# Reading a minibinder interface with ribonuclease HI

The starting design was a helical minibinder of 90 residues, modelled against ribonuclease HI from Pasteurella multocida.

Target sequence: MQKQIEIFTDGSCLGNPGPGGIGVLLRYKQHEKQISAGYFLTTNNRMELRAVIEALNTLKEPCSVTLHSDSQYMKNGITKWIFNWKKNNWKASTGKPVKNQDLWIQLDQAIQRHHINWQWVKGHSGHIENEICDQLAKAGAENPTLQDVGYQPE

Starting binder sequence: MKYQYRMFALFQKHTDDLPPLQAVAKLTIRVFRTDSGREKLALADAAYAIMKKYVTDPEDRKRLARLHRLLRREIRRRARESGQEVDDGQ

Computed backbone of the complex, before any changes:
Amino acid sequence: MQKQIEIFTDGSCLGNPGPGGIGVLLRYKQHEKQISAGYFLTTNNRMELRAVIEALNTLKEPCSVTLHSDSQYMKNGITKWIFNWKKNNWKASTGKPVKNQDLWIQLDQAIQRHHINWQWVKGHSGHIENEICDQLAKAGAENPTLQDVGYQPE
Amino acid sequence: MKYQYRMFALFQKHTDDLPPLQAVAKLTIRVFRTDSGREKLALADAAYAIMKKYVTDPEDRKRLARLHRLLRREIRRRARESGQEVDDGQ
């Protein structure tokens, strides 16, 4: 029987592009873990994706995950775009790599290791876990320590 | 501001030392947070001074200088649009 994990995530970016951060709350029974990290130069969408990637990569074994996100960009990718992207070798209709291809590939690989029940939430809905993640992401963005490897500003 | 992130991208190519990266990032954040055009110029100039120490490639130094001039022009333009008086000195 797989462990039942709740995950809440948020991303933040000042200026977009600019300094950004991720916020993660993982919950297993009575145990909670929080992640806050900041990136020197990134985008809102990249931070939304990276928050989930980092959250899932923290798990040391296959889990059953209820994952809460308010990212419309990630919702569209997961529920609509990813099927054709994988079929077309992660290329857009222009023949160029899909935007944020590096992170989409990483997210797809992370998802394959677990059973994910996606819970798409409305942003700033007042839920305490979402507010905690928002604060963690903003704290990371205010004190960045990491390079968003793979981000290429155009 | 797109000029600031282009300048930062050049800077990151030339160093992975955390103290100067964080110093420039904090100055950049303060530029976003202040309403004062004069303070924005001072903060942007301070960030540029730090970045110059690390961007050693001659072509990248020229790009950095050009981006800094464009950033200063943009800060002055926005300040004047909001009714602020801003020093036109270089």

Two binder helices lay across a target surface made mostly of loops. Phe8 from helix 1 joined Leu18, Leu21, Gln22 and Ala25 from helix 2 around the target's Phe40. Farther along helix 2, Ile29 and Phe32 met the target's Leu14, and Arg33 paired with its Glu142.

All structures and binding effects described here were predicted by computer, not measured in a laboratory. Each candidate was made by substituting binder residues in the current lead, initially the starting design, and was compared with that lead.

## 1. Gln22→Arg and Ala79→Gly

Gln22 rested against target Phe40 and hydrogen-bonded to the backbone of target Pro144, while Ala79, in helix 4, had no lasting contact. Predicted binding was far weaker with these substitutions, and no reliable pose emerged. Arginine may have been too long for the site, or glycine may have loosened its helix.

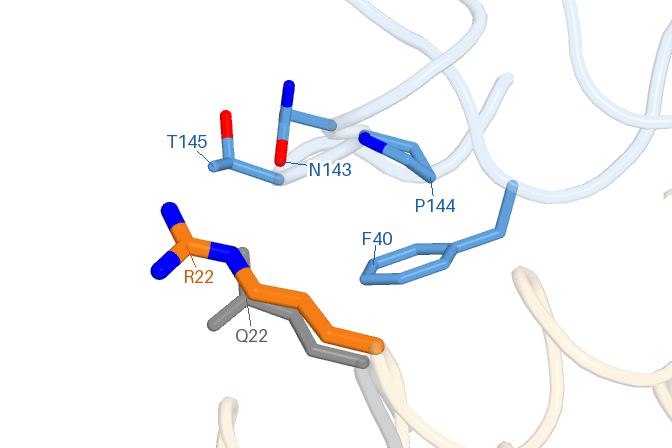
Gln22→Arg, with the old side chain in gray, the new one in orange, and target Phe40, Asn143, Pro144 and Thr145 in blue. Only one of the repeated predictions is pictured each time, with dashes for its possible hydrogen bonds; the discussion ignores those that don't recur across predictions.

## 2. Leu18→Gln, Gln22→Thr and Ala25→Thr

All three original residues touched target Phe40, and Leu18 also reached Thr145. This candidate had much weaker predicted binding and could not be placed with confidence. Polar replacements for leucine and alanine probably suited the aromatic ring poorly, although no single substitution could be blamed.

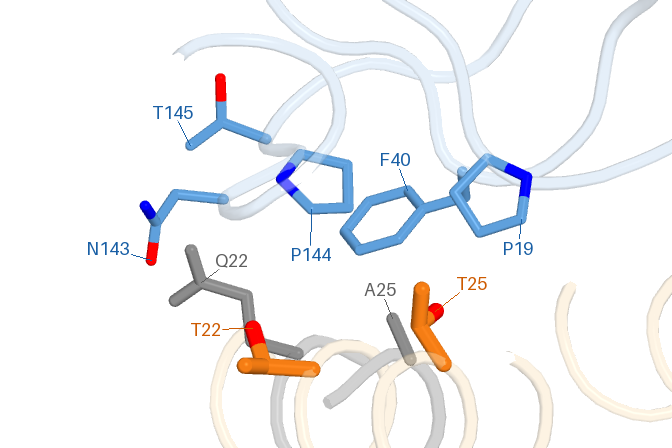
Ala25→Thr and Gln22→Thr beside target Pro19, Phe40 and Pro144.

## 3. Leu18→Tyr, Leu21→Val and Ala25→Met

The two leucines and the alanine formed a nonpolar face against target Phe40. Reshaping it left predicted binding far weaker and the pose uncertain. The replacements were still largely hydrophobic, which suggested that shape mattered too.

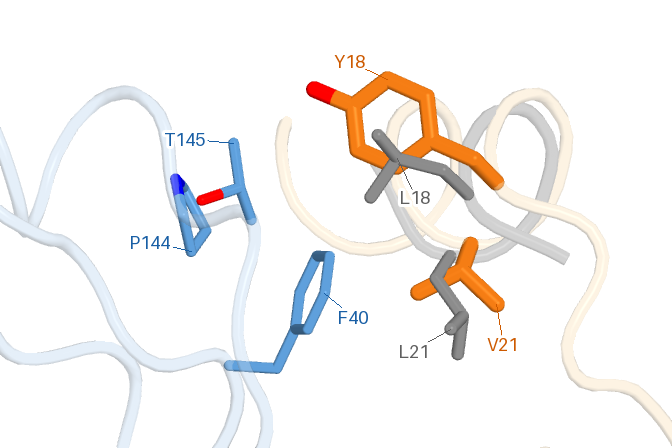
Leu18→Tyr and Leu21→Val near target Phe40, Pro144 and Thr145.

## 4. Gln22→Phe

Here the glutamine linking target Phe40 and Pro144 was replaced alone. Predicted binding became far weaker, with no dependable placement. Phenylalanine is bulkier and its side chain cannot supply the hydrogen bond, either of which could account for the loss.

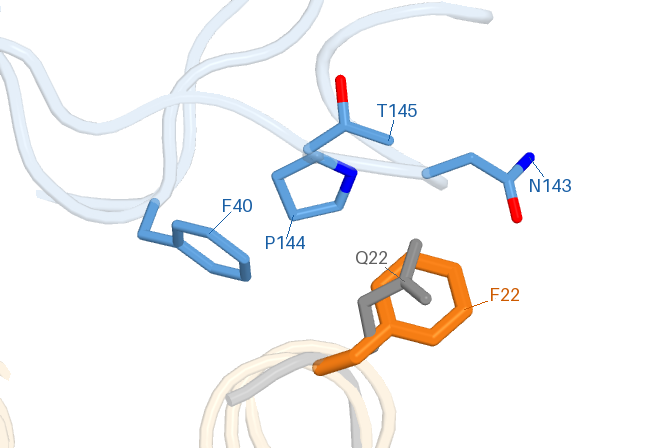
Gln22→Phe with target Phe40, Pro144 and Thr145.

## 5. Arg33→Lys

Arg33 formed a salt bridge with target Glu142. Lysine left predicted binding essentially unchanged, so the starting design remained the current lead. The bridge survived, suggesting that either positive side chain would serve. Binder Arg6 gained a salt bridge to target Glu154, and binder Gln12 a hydrogen bond to target Gln147, without evident benefit.

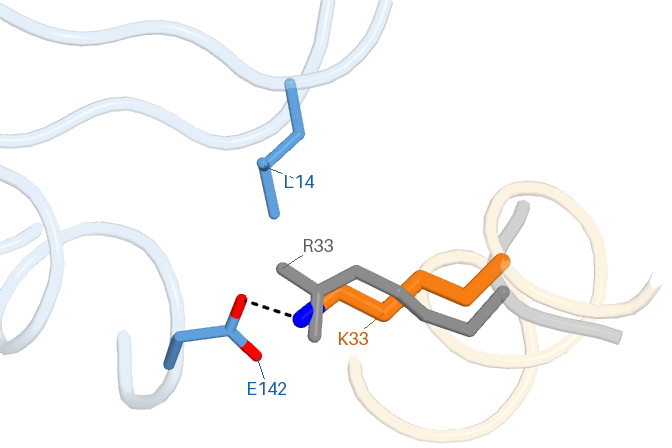
Arg33→Lys beside target Leu14 and Glu142.

## 6. Gln12→Asp

Gln12, in helix 1, lay against target Gln147. With aspartate, predicted binding was much weaker and the pose unresolved. A shorter, negatively charged side chain may have been costly to withdraw from water at this spot.

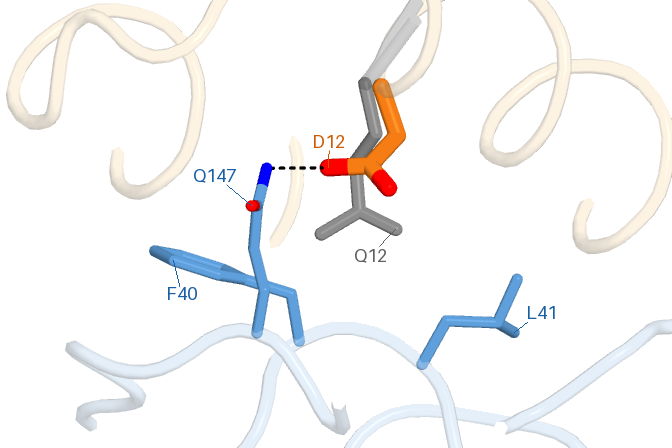
Gln12→Asp near target Phe40, Leu41 and Gln147.

## 7. Tyr5→Ala and Arg33→Lys

Tyr5, in helix 1, touched target Pro17, Leu41 and Pro153, while Arg33 paired with Glu142. Predicted binding was far stronger, and both substitutions passed into the current lead.

Ala5 retained only the Pro17 contact, and Lys33 kept the salt bridge. Binder Arg6, Phe8 and Thr28 gained contacts with target Pro153, Leu41 and Pro19, respectively. Because lysine alone had made little difference, alanine was the likely cause: removing the large ring may have let the helices settle more snugly.

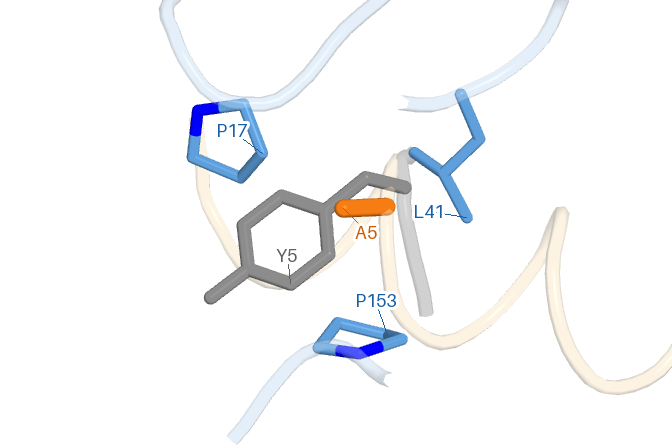
Tyr5→Ala among target Pro17, Leu41 and Pro153.

## 8. Gln22→Met and Phe32→Val

In the current lead, Gln22 still engaged target Phe40 and Pro144, and Phe32 covered target Leu14, Gly15 and Pro19. The pair of substitutions gave far weaker predicted binding. Met22 touched Phe40 and Thr145 but lacked the hydrogen bond, while Val32 only grazed Gly15. Either loss could have mattered.

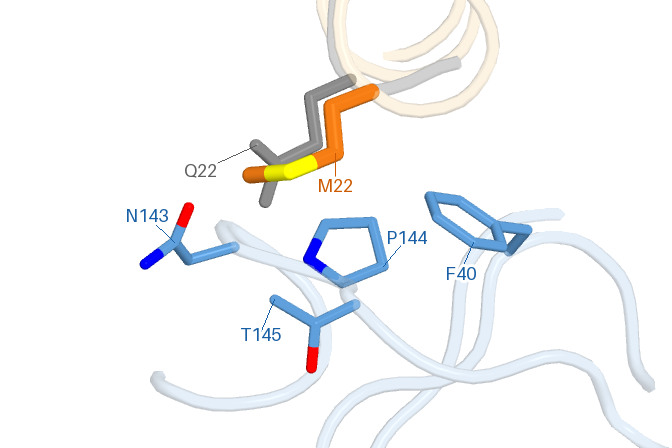
Gln22→Met beside target Phe40, Pro144 and Thr145.

## 9. Phe32→Leu

The ring covering target Leu14, Gly15 and Pro19 was next exchanged for leucine. Predicted binding was stronger, making this candidate the current lead. Leu32 kept Leu14 and Gly15 but gave up Pro19, and binder Phe8 and Thr28 lost their recently gained contacts. Leucine may have fitted the loop more comfortably, but the contacts did not explain the gain.

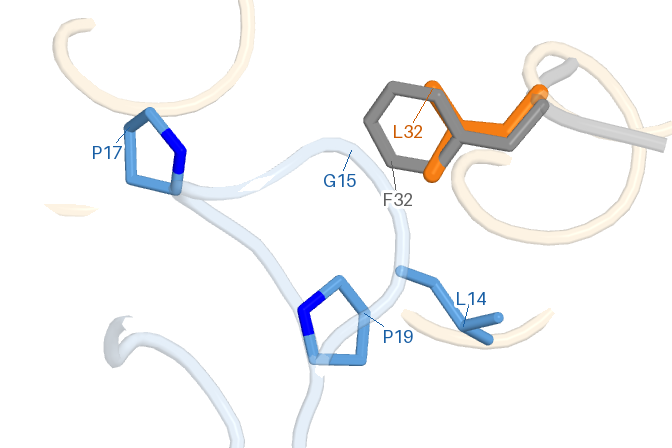
Phe32→Leu against target Leu14, Gly15, Pro17 and Pro19.

## 10. Ala5→Tyr and Ala25→Thr

Ala5 touched target Pro17, and Ala25 touched target Phe40. Enlarging both made predicted binding far weaker. Tyr5 reached target Pro153 as binder Ala9 lost contact with it, and Thr25 met Pro19 and Pro144 instead of Phe40. Crowding was plausible at either position.

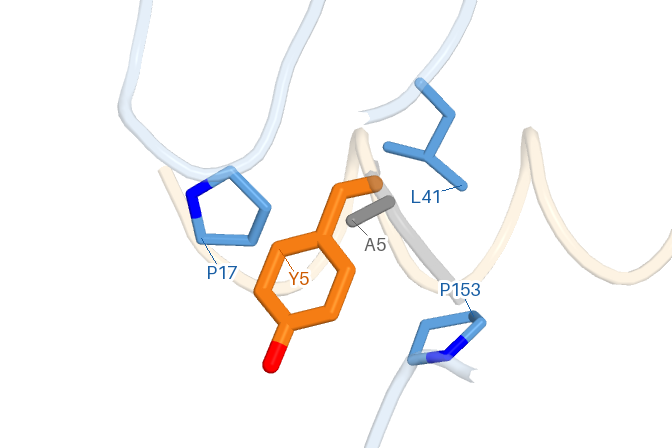
Ala5→Tyr near target Pro17, Leu41 and Pro153.

## 11. Ala5→Tyr and Gln12→His

The original alanine and glutamine contacted target Pro17 and Gln147, respectively. Much weaker predicted binding followed their replacement. His12 kept the Gln147 contact, while Tyr5 spread over Pro17, Leu41 and Pro153, and binder Ala9 again lost Pro153. The repeated pattern cast suspicion on tyrosine, though histidine was not tested alone.

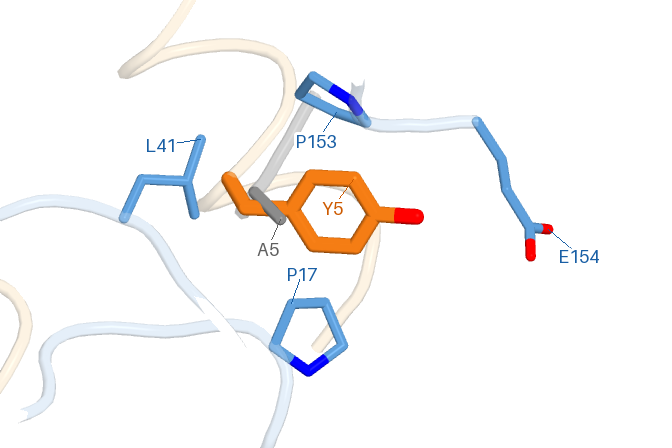
Ala5→Tyr with target Pro17, Leu41, Pro153 and Glu154.

## 12. Asp16→Ser

Asp16 sat in the loop between helices 1 and 2, with no persistent target contact. Predicted binding stayed about the same, and serine was not retained. It made no regular contact either, which probably explained the tolerance.

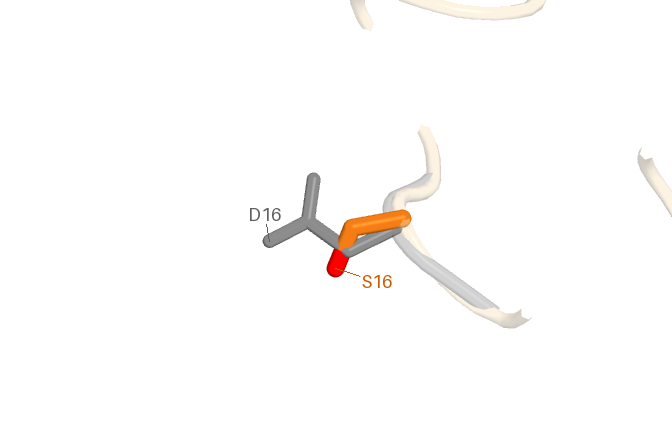
Asp16→Ser, with no target residue near enough to show.

## 13. Leu18→His

Leu18 nestled against target Phe40 and Thr145. Histidine produced far weaker predicted binding. It kept Thr145 but lost Phe40, suggesting that a flat, polar ring could not replace leucine's hydrophobic fit.

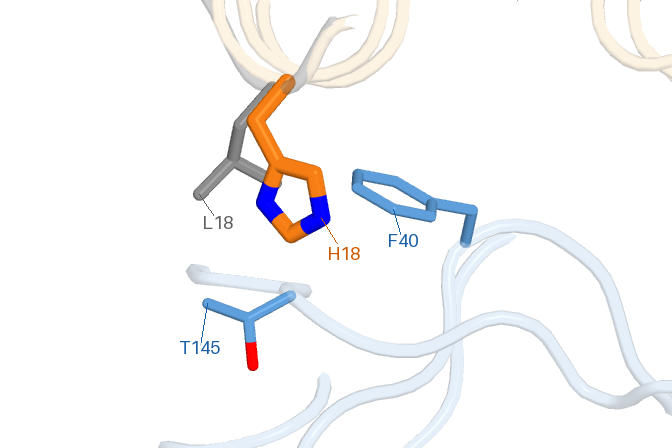
Leu18→His beside target Phe40 and Thr145.

## 14. Thr28→Ile

Thr28, in helix 2, had no consistent target contact in the current lead. Predicted binding was far weaker with isoleucine, and no trustworthy pose remained. Since this position had earlier touched target Pro19, a larger side chain may have run out of room.

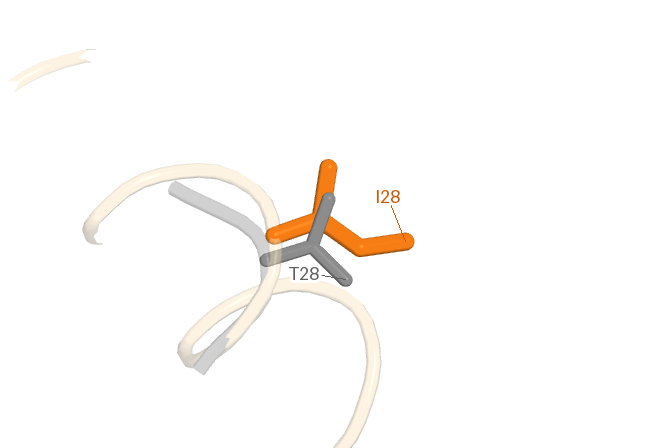
Thr28→Ile, with the old binder overlaid on the new pose and no target residue near enough to show.

## 15. Gln12→Met, His14→Asn and Lys33→Arg

Gln12 touched target Gln147, His14 in helix 1 had no stable contact, and Lys33 paired with target Glu142. Predicted binding was little changed, and the current lead stood. Met12 added target Phe40 and Leu41 to its contacts without apparent benefit, while Arg33 preserved the salt bridge.

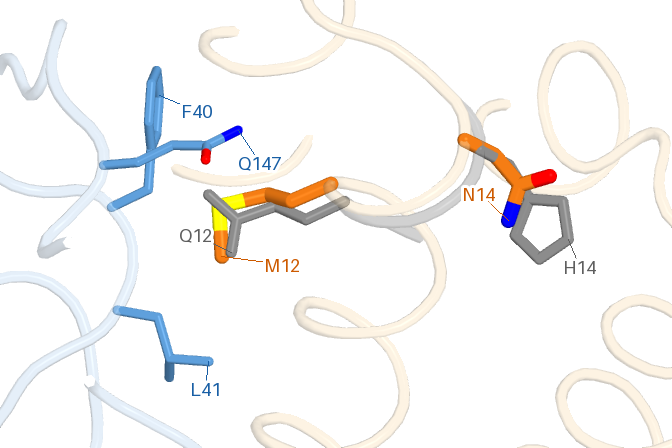
Gln12→Met and His14→Asn with target Phe40, Leu41 and Gln147.

## 16. Gln12→Met

This candidate changed only the glutamine beside target Gln147. Predicted binding held about level, so glutamine stayed. Met12 touched Leu41 as well as Gln147. Set against the aspartate result, this suggested that a long, uncharged side chain sufficed.

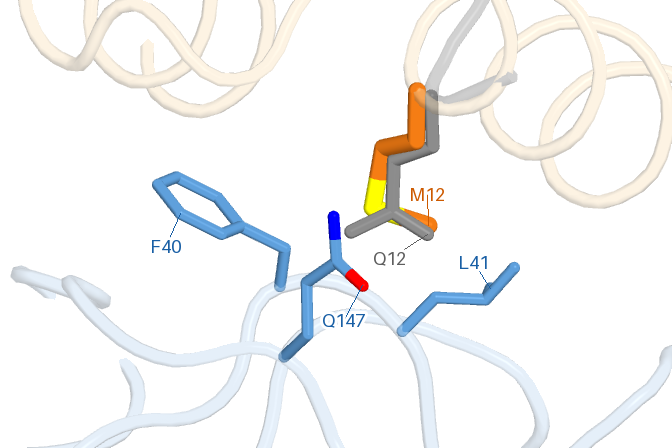
Gln12→Met near target Phe40, Leu41 and Gln147.

## 17. Val24→Ala, Thr28→Val and Glu59→Lys

Val24 and Thr28 in helix 2 and Glu59 in helix 4 all lacked sustained target contacts. Together the substitutions gave slightly stronger predicted binding, and all were kept. Only Val28 touched the target, at Pro19. Valine is nonpolar and close to threonine in size, so it may have fitted where isoleucine could not, but its contribution was not isolated.

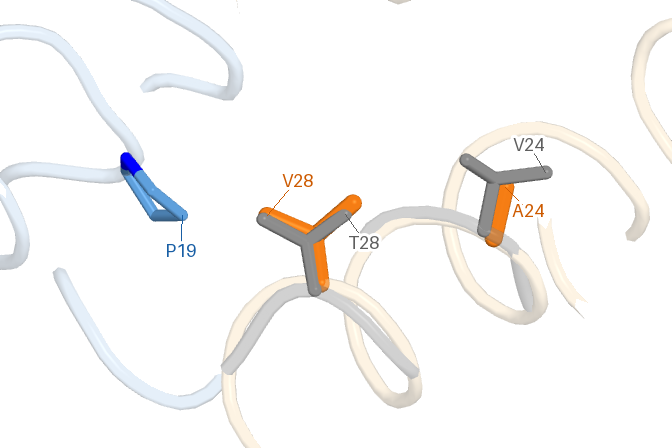
Thr28→Val and Val24→Ala with target Pro19.

## What the predictions favored

Candidate 17 ranked best overall, with a confidently modelled interface and far stronger predicted binding than the start. It carried Tyr5→Ala, Val24→Ala, Thr28→Val, Phe32→Leu, Arg33→Lys and Glu59→Lys.

Final binder sequence: MKYQARMFALFQKHTDDLPPLQAAAKLVIRVLKTDSGREKLALADAAYAIMKKYVTDPKDRKRLARLHRLLRREIRRRARESGQEVDDGQ

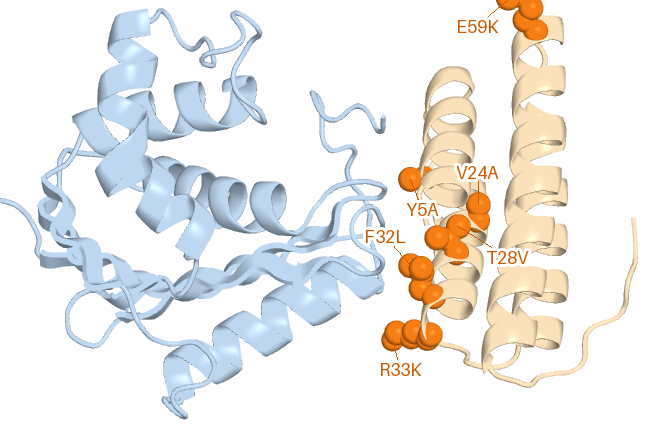
The final complex, with the target in pale blue, the binder in pale orange, and side chains that differ from the start as orange spheres.

The predictions favored a close nonpolar fit around target Phe40, supplied by binder Phe8, Leu18, Leu21 and Ala25, with Gln22 hydrogen-bonding to the backbone of target Pro144. Near target Leu14 and Pro19, the best design used aliphatic side chains at binder positions 28, 29 and 32. A small residue was preferred at position 5, apparently leaving Arg6 and Ala9 room to reach target Pro153. Position 12 accepted glutamine or methionine, and position 33 accepted lysine or arginine opposite target Glu142.

The predictions disfavored every candidate that replaced Gln22, enlarged Ala25 or restored Tyr5, although the last two changes always came with others. Asp12, His18 and Ile28 were each enough alone to make predicted binding far weaker.